# Mutating a nanobody against a DUF1990 domain-containing protein

The target was a DUF1990 domain-containing protein from Mycobacteroides.

Target sequence: MRPRALTYGPAGATCPGQHGWPATPSDLRRFEQTICLGRGDDIWRTAAHAVLHWEVKRRSGFRVAPDRPVSEGAEFLISFGWGRLAVHEPVRIVAVAATDTRRGFAYGTLPGHPVSGEEAFIVHRDDDGTVFLTLRSLTQPAPSGFWRTMFPALLLAQKVFRRRYLKSLLP

Starting nanobody, numbered sequentially: QVQLQESGGGLVQAGGSLRLSCAASGNISGIDYMGWYRQAPGKEREFVAGIMDDDTLYADSVKGRFTISRDNAKNTVYLQMNSLKPEDTAVYYCAAFDLRGFELYWGQGTQVTVSS

Predicted structure:
């Protein structure tokens, strides 16, 4: 069975393994923000493990299935809401960073996702042992239909959730 | 079920101001987003401004002239429209969206007419 196509391109454009990332195509809204988590090996170890186990999303009110760490090419269903009308967000891991100074991943959207794009969560540390969480995203509206009409609401939801994401790994 | 009632529309000369209100009632506990949209005759409904918590978003055509705000105690959202132009003439619709319940609600609209 062939894997489903991502709804955007190019895959991995958020470059979680790199300190910088290339200029965004004109159709995609770019976002990047960094917060300091603290200093020390305990904070690094805890945050690095948490980010790779979806804790940014889970601590922000999302459910993620299956319950396992990220791995490149793996598919997950991110869900938000209650009852029969919960919002379901199918995604695929398009890049993983796993070095001594960077732990993180990017996921891209699959058909059925309310928006189209890529999102990355990156825990990284400097030479002095200071630990950071960086969010990156590339976002565009769904091609048509209800989700396209609601894109402004989804952008606002994104702003609210980005604040939750940034705070999710604070000790 | 959520009900939305717009008010505050009317006729105003170019350069003038209006303040629209949208009161939400009913089962409103799940409403996350509220926004304003507008539709001119013969055109598609377009986004004007939206609010969720304290975050706001504006269409480029109204940035700097319109301000959206929310009174959570009254479950009411407002659109302050300054420096109005004839091209702002439209029916203005309030929308509310429950992200968790995936429910979109619309008001009946209020007419804004800006004369030259």
């Amino acid at each position: 069975m062939r894997p489903r196509a991502l709804t955007y391109g190019p895959a991995g454009a958020t470059c979680p393994g790199q300190h910088g990332w290339p200029a965004t195509p004109s159709d995609l809204r770019r976002f990047e923000q960094t917060i300091c988590l603290g200093r020390g090996d305990d904070i690094w170890r805890t945050a690095a493990h948490a980010v790779l186990h979806w804790e940014v999303k889970r601590r922000s009110g999302f459910r993620v299935a299956p319950d396992r760490p990220v791995s490149e090419g793996a598919e997950f269903l991110i869900s938000f809401g209650w009852g029969r009308l919960a919002v379901h967000e199918p995604v695929r891991i398009v890049a993983v960073a796993a070095t001594d100074t960077r732990r993180g991943f990017a996921y891209g959207t699959l058909p059925g996702h309310p928006v189209s794009g890529e999102e990355a969560f990156i825990v990284h540390r400097d030479d002095d042992g200071t630990v950071f969480l960086t969010l990156r995203s590339l976002t565009q509206p769904a091609p048509s239909g209800f989700w396209r009409t609601m894109f402004p609401a989804l952008l606002l939801a994104q702003k609210v959730f980005r604040r939750r994401y940034l705070k999710s790994l604070l000790p | 079920q959520v009900q939305l009632q717009e008010s505050g529309g009317g006729l105003v000369q170019a350069g003038g101001s209006l303040r629209l209100s949208c009161a939400a009632s009913g089962n409103i506990s799940g409403i996350d987003y509220m926004g304003w949209y507008r539709q001119a005759p013969g055109k598609e409904r377009e986004f004007v401004a939206g609010i969720m918590d304290d975050d706001t978003l504006y269409a480029d055509s109204v940035k700097g002239r319109f301000t959206i705000s929310r009174d959570n105690a009254k479950n009411t959202v407002y659109l302050q429209m300054n420096s109005l132009k004839p091209e702002d003439t439209a029916v203005y619709y309030c929308a509310a969206f429950d992200l968790r319940g995936f429910e979109l609600y619309w008001g009946q609209g209020t007419q804004v007419t800006v004369s030259s």

All structures and binding outcomes here were computed; none was measured experimentally.

## Round 1: G to L at position 50, D to I at position 53

This variant was predicted to bind less tightly than the starting design, which remained the current lead. In the binder's CDR2, G50 had grazed target L156 and D53 had rested against target V160. The variant had no reliable pose. Leucine may have crowded a space suited to glycine, but either mutation could have been responsible.

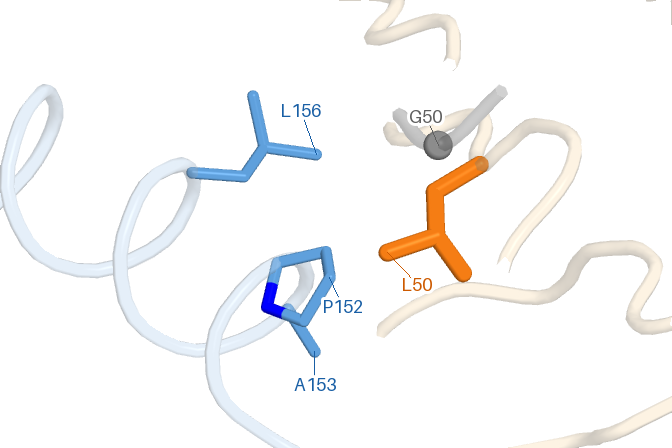
G to L at position 50 near target P152, A153 and L156, with the old side chain gray, the new one orange and target residues blue. Throughout, dashed lines are the polar contacts of just the one model drawn; some don't hold up in repeat predictions, and the text doesn't count them.

## Round 2: F to I at position 97, L to A at position 99

Adding these mutations weakened predicted binding, and both were dropped. In CDR3, F97 had lain against the target's helical F146 and M150, while L99 lightly touched target F80, V87, L154 and A157. The variant could not be placed with confidence. Shrinking both side chains may have left this hydrophobic surface poorly covered.

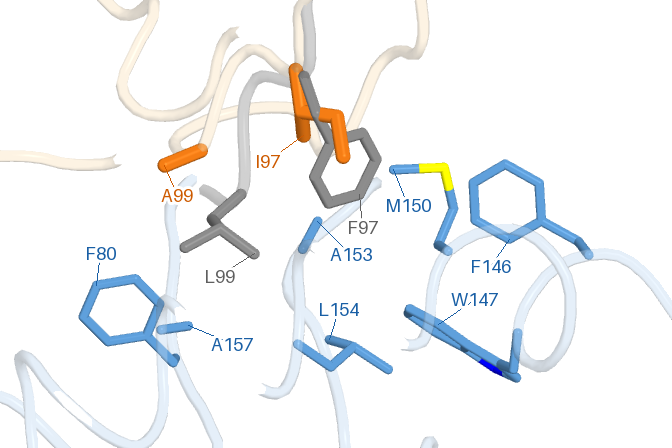
F to I at position 97 and L to A at position 99, laid onto the earlier design's pose near target F80, F146, M150 and L154.

## Round 3: M to L at position 52, D to N at position 55

This variant was modelled as about equally effective, so the current lead stayed. In CDR2, M52 had contacted target L156, A157 and V160, and leucine no longer reached V160. Neutral N55 still met target K159 but lost aspartate's salt bridge to R163. Binder D53 also left target V160, and binder R100 left target G81. Apparently these contacts were dispensable, or their loss was offset.

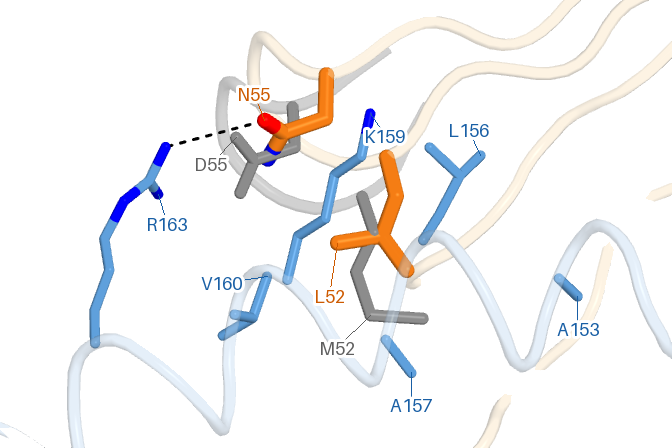
M to L at position 52 and D to N at position 55 near target L156, A157, K159, V160 and R163.

## Round 4: D to H at position 55, F to A at position 102

The variant was expected to bind more tightly and became the current lead. H55 lay against target K159, V160 and R163, while neighboring binder D54 took over the salt bridge to R163. In CDR3, A102 kept phenylalanine's contact with target W147 but lost F146. Adding a ring while preserving the charge pair may have helped, though the gain could not be assigned to either mutation.

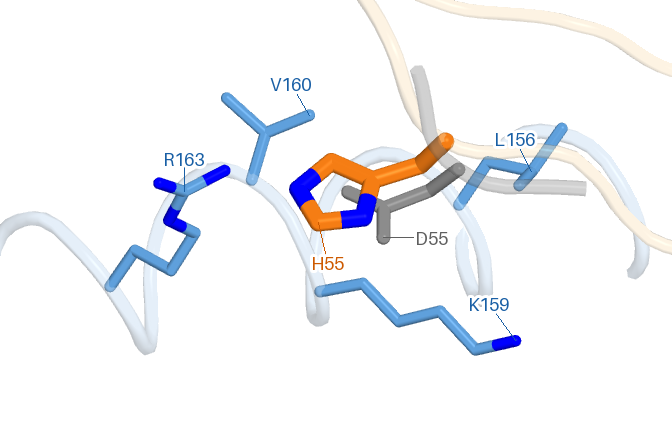
D to H at position 55 near target K159, V160 and R163.

## Round 5: M to I at position 52, G to A at position 101

These mutations made predicted binding far weaker and were discarded. M52 had covered target L156, A157 and V160, and G101 in CDR3 had brushed the target's loop residue L85. No dependable pose emerged. Isoleucine branches next to the backbone, which may have fitted the helix less well than flexible methionine, although the alanine could also have contributed.

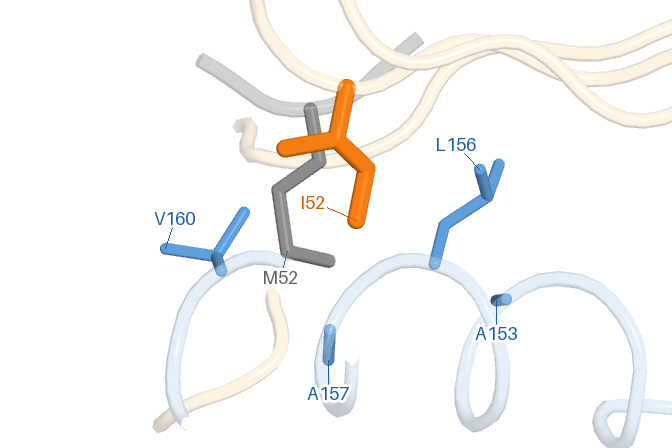
M to I at position 52 near target L156, A157 and V160.

## Round 6: M to V at position 52

This variant was a far weaker binder in the prediction, and M52 was retained. Methionine's contacts with target L156, A157 and V160 gave way to an uncertain pose. Here position 52 changed alone. Valine is hydrophobic but short and branched at its first side-chain carbon, so reach and shape probably mattered.

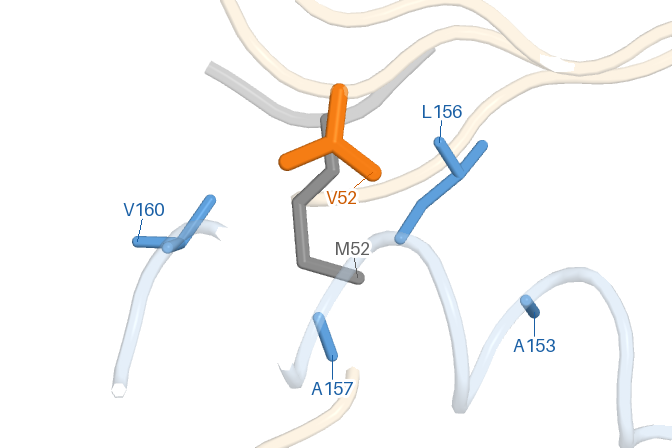
M to V at position 52 near target L156, A157 and V160.

## Round 7: A to Y at position 102

The variant was computed to bind less tightly than the current lead, so alanine stayed. Both side chains contacted target W147, and the contacts did not explain the decline. Tyrosine gained no new partner, suggesting that its bulk was of little use here.

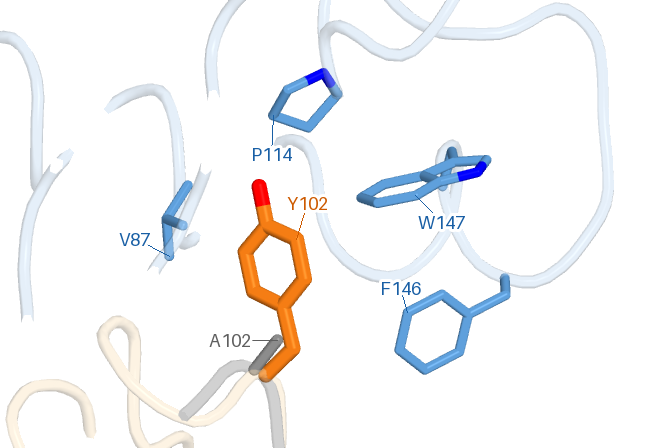
A to Y at position 102 near target V87, P114, F146 and W147.

## Round 8: Y to I at position 33, D to W at position 53

Adding this pair weakened predicted binding, and neither mutation was kept. In CDR1, Y33 had contacted target A153 and L156, whereas isoleucine reached only A153. W53 met target V160, just as aspartate had. Losing the ring against L156 was a plausible cost, but the large tryptophan could also have hurt.

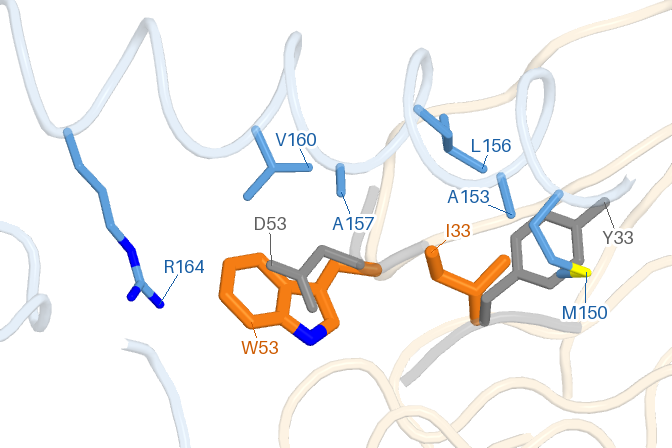
Y to I at position 33 and D to W at position 53 near target A153, L156 and V160.

## Round 9: D to Q at position 53

This variant was modelled as a stronger binder and became the current lead. Glutamine kept the contact with target V160, and binder L99 settled against target A157. A longer, uncharged side chain may have suited the valine better than a carboxylate, which is costly to shield from water.

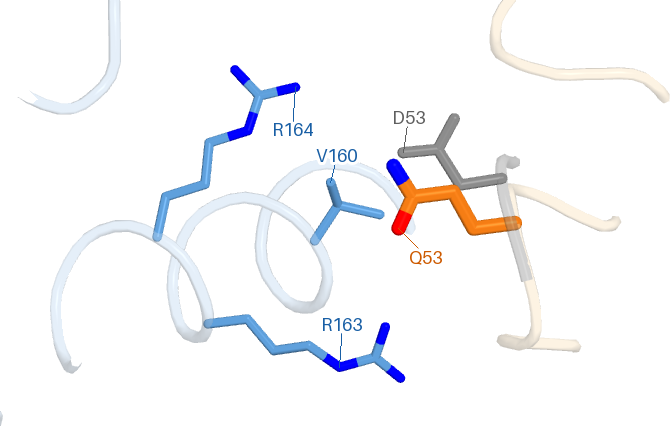
D to Q at position 53 near target V160, R163 and R164.

## Round 10: Y to W at position 33, L to K at position 57

The variant was predicted to bind far less tightly and was set aside. Y33 had met target A153 and L156, while L57 in CDR2 had covered target P152, L155 and L156. The new pose was unreliable. Lysine may have brought charge onto a nonpolar patch, tryptophan may have been too large, or both.

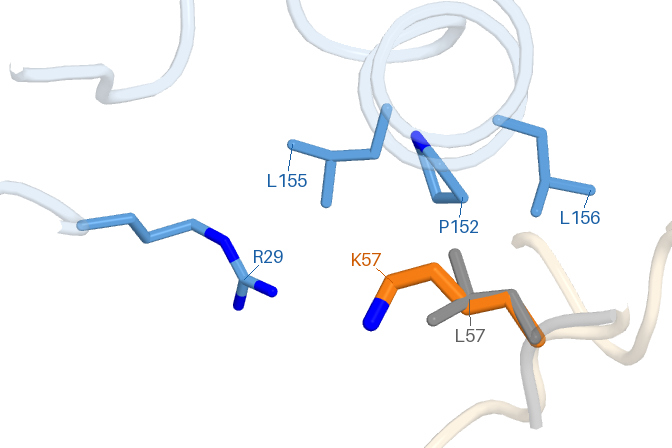
L to K at position 57 near target R29, P152, L155 and L156.

## Round 11: H to F at position 55, L to A at position 104

These mutations tightened predicted binding, and both entered the current lead. F55 kept histidine's contacts with target K159, V160 and R163, without its hydrogen bond to R163. An aromatic ring can lie along the hydrocarbon stems of lysine and arginine. In CDR3, A104 still met target F146 and M150.

In the binder's framework, Y37 gained a hydrogen bond to the backbone of target T149, and W106 came against that same residue. The smaller alanine may have allowed a closer approach, but neither mutation was tested alone.

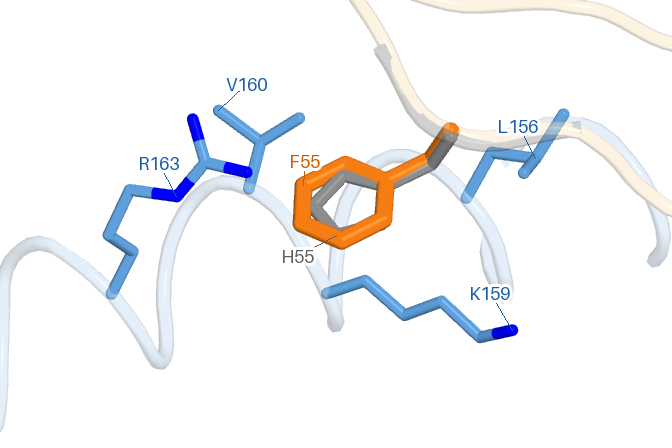
H to F at position 55 near target K159, V160 and R163.

## Round 12: R to I at position 100, G to L at position 101

This variant was a weaker binder in the model and was not kept. In CDR3, R100 had contacted target F80 and G81, and isoleucine retained only F80. L101 pressed on target L85 more fully than glycine had, but binder Y37 lost its hydrogen bond to target T149. The new side chains may have shifted the binder at the expense of a distant contact.

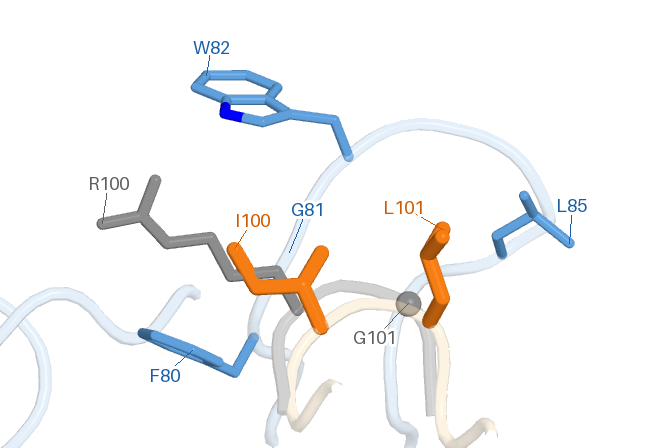
R to I at position 100 and G to L at position 101 near target F80, G81, W82 and L85.

## Round 13: M to I at position 52, G to A at position 101

On the updated lead, this pair was expected to bind less tightly and was again dropped. The decline was milder than in round 5, and this time a pose was resolved. I52 kept methionine's partners, target L156, A157 and V160, and A101 firmed up the contact with target L85. Binder W106, however, lost target T149, hinting at a shift in the overall fit.

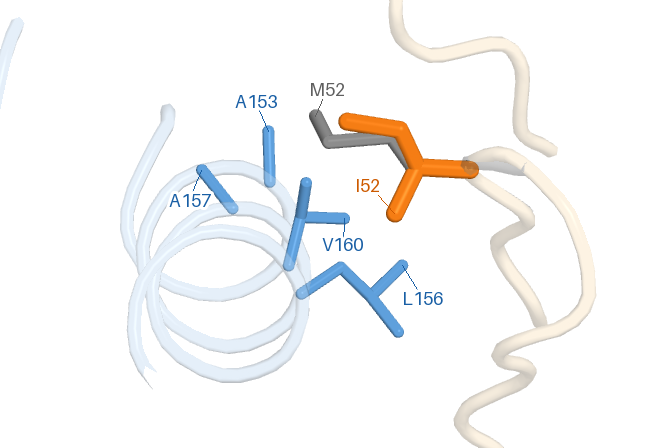
M to I at position 52 near target L156, A157 and V160.

## Round 14: G to K at position 101

Adding lysine made little difference to predicted binding, and the current lead kept glycine. Like glycine, it only skimmed target L85, while binder L99 gained a contact with target F80. Tolerance of a long, charged side chain suggested that position 101 was largely exposed to solvent.

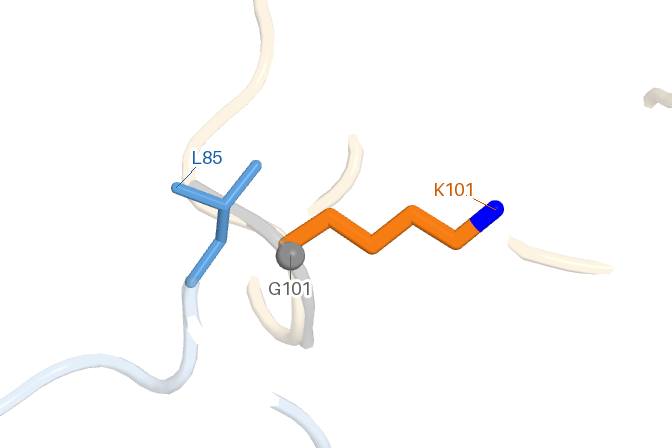
G to K at position 101 near target L85.

## Round 15: Y to F at position 33, R to G at position 100

This variant was computed to be a stronger binder and became the current lead. F33 kept target A153 and L156 but lost tyrosine's contact with M150. G100 exchanged arginine's contacts with target F80 and G81 for a light touch across F80, G81, W82, L85, A86 and V87, and binder L99 gained F80. Glycine may have let CDR3 nestle against the target's loop, although removing the hydroxyl at position 33 could also have helped.

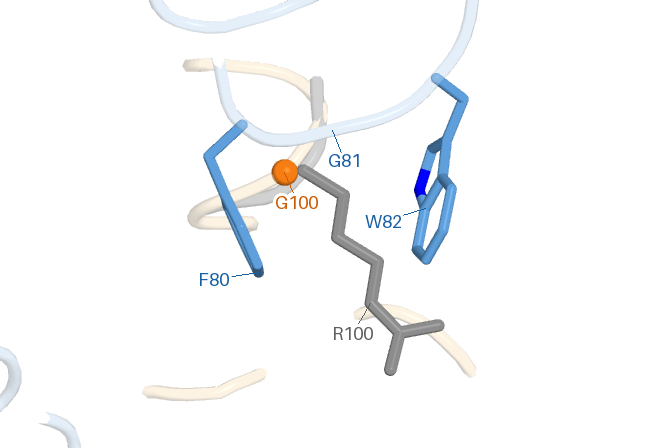
R to G at position 100 near target F80, G81 and W82.

## Round 16: Q to W at position 53, G to T at position 100

The variant was predicted to bind far less tightly, leaving the current lead in place. W53 met target V160 as glutamine had, and T100 replaced glycine's broad, light contact with a firmer one on target L85. Binder L99 gained target L154 and binder A102 gained F146, but M52 lost V160 and F97 lost F146 and W147. The added bulk, at either position, probably disturbed these central contacts.

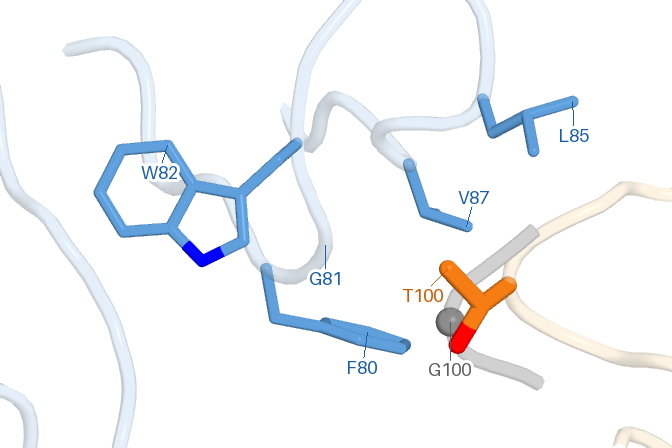
G to T at position 100 near target F80, G81, W82, L85 and V87.

## The final design

The best design overall came from round 15. It differed from the start by carrying F33, Q53, F55, G100, A102 and A104, and it was predicted to bind far more tightly, with a confidently modelled interface.

Final sequence: QVQLQESGGGLVQAGGSLRLSCAASGNISGIDFMGWYRQAPGKEREFVAGIMQDFTLYADSVKGRFTISRDNAKNTVYLQMNSLKPEDTAVYYCAAFDLGGAEAYWGQGTQVTVSS

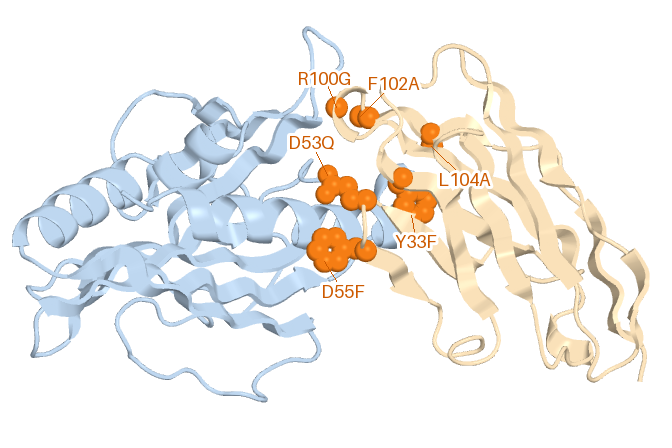
The final complex, with the target pale blue, the binder pale orange and side chains that differ from the start as orange spheres.

## What this target wanted from a binder

The predictions favored hydrophobic coverage of the target's helical surface from F146 to R163. Binder F97 covered F146, W147, M150 and A153, while L99 joined F80, A157 and F161. Binder F33, M52 and L57 gathered around target L156, with framework F47 against P152. Position 52 appeared to need reach without branching next to the backbone, as methionine and leucine offered.

Toward the end of that surface, the models favored neutral glutamine at binder position 53 and an aromatic ring at 55, with D54 pairing with target R163. Small residues at binder positions 100, 102 and 104 accompanied predicted gains, and framework Y37 and W106 engaged target T149. Position 101 tolerated lysine without benefit.

The clearest substitutions to avoid were valine at 52 and tyrosine at 102, each unfavorable alone. Paired mutations gave less certain warnings against leucine at 50, isoleucine at 52, isoleucine or tryptophan at 33 and 53, lysine at 57, smaller residues at 97 and 99, and isoleucine or threonine at 100.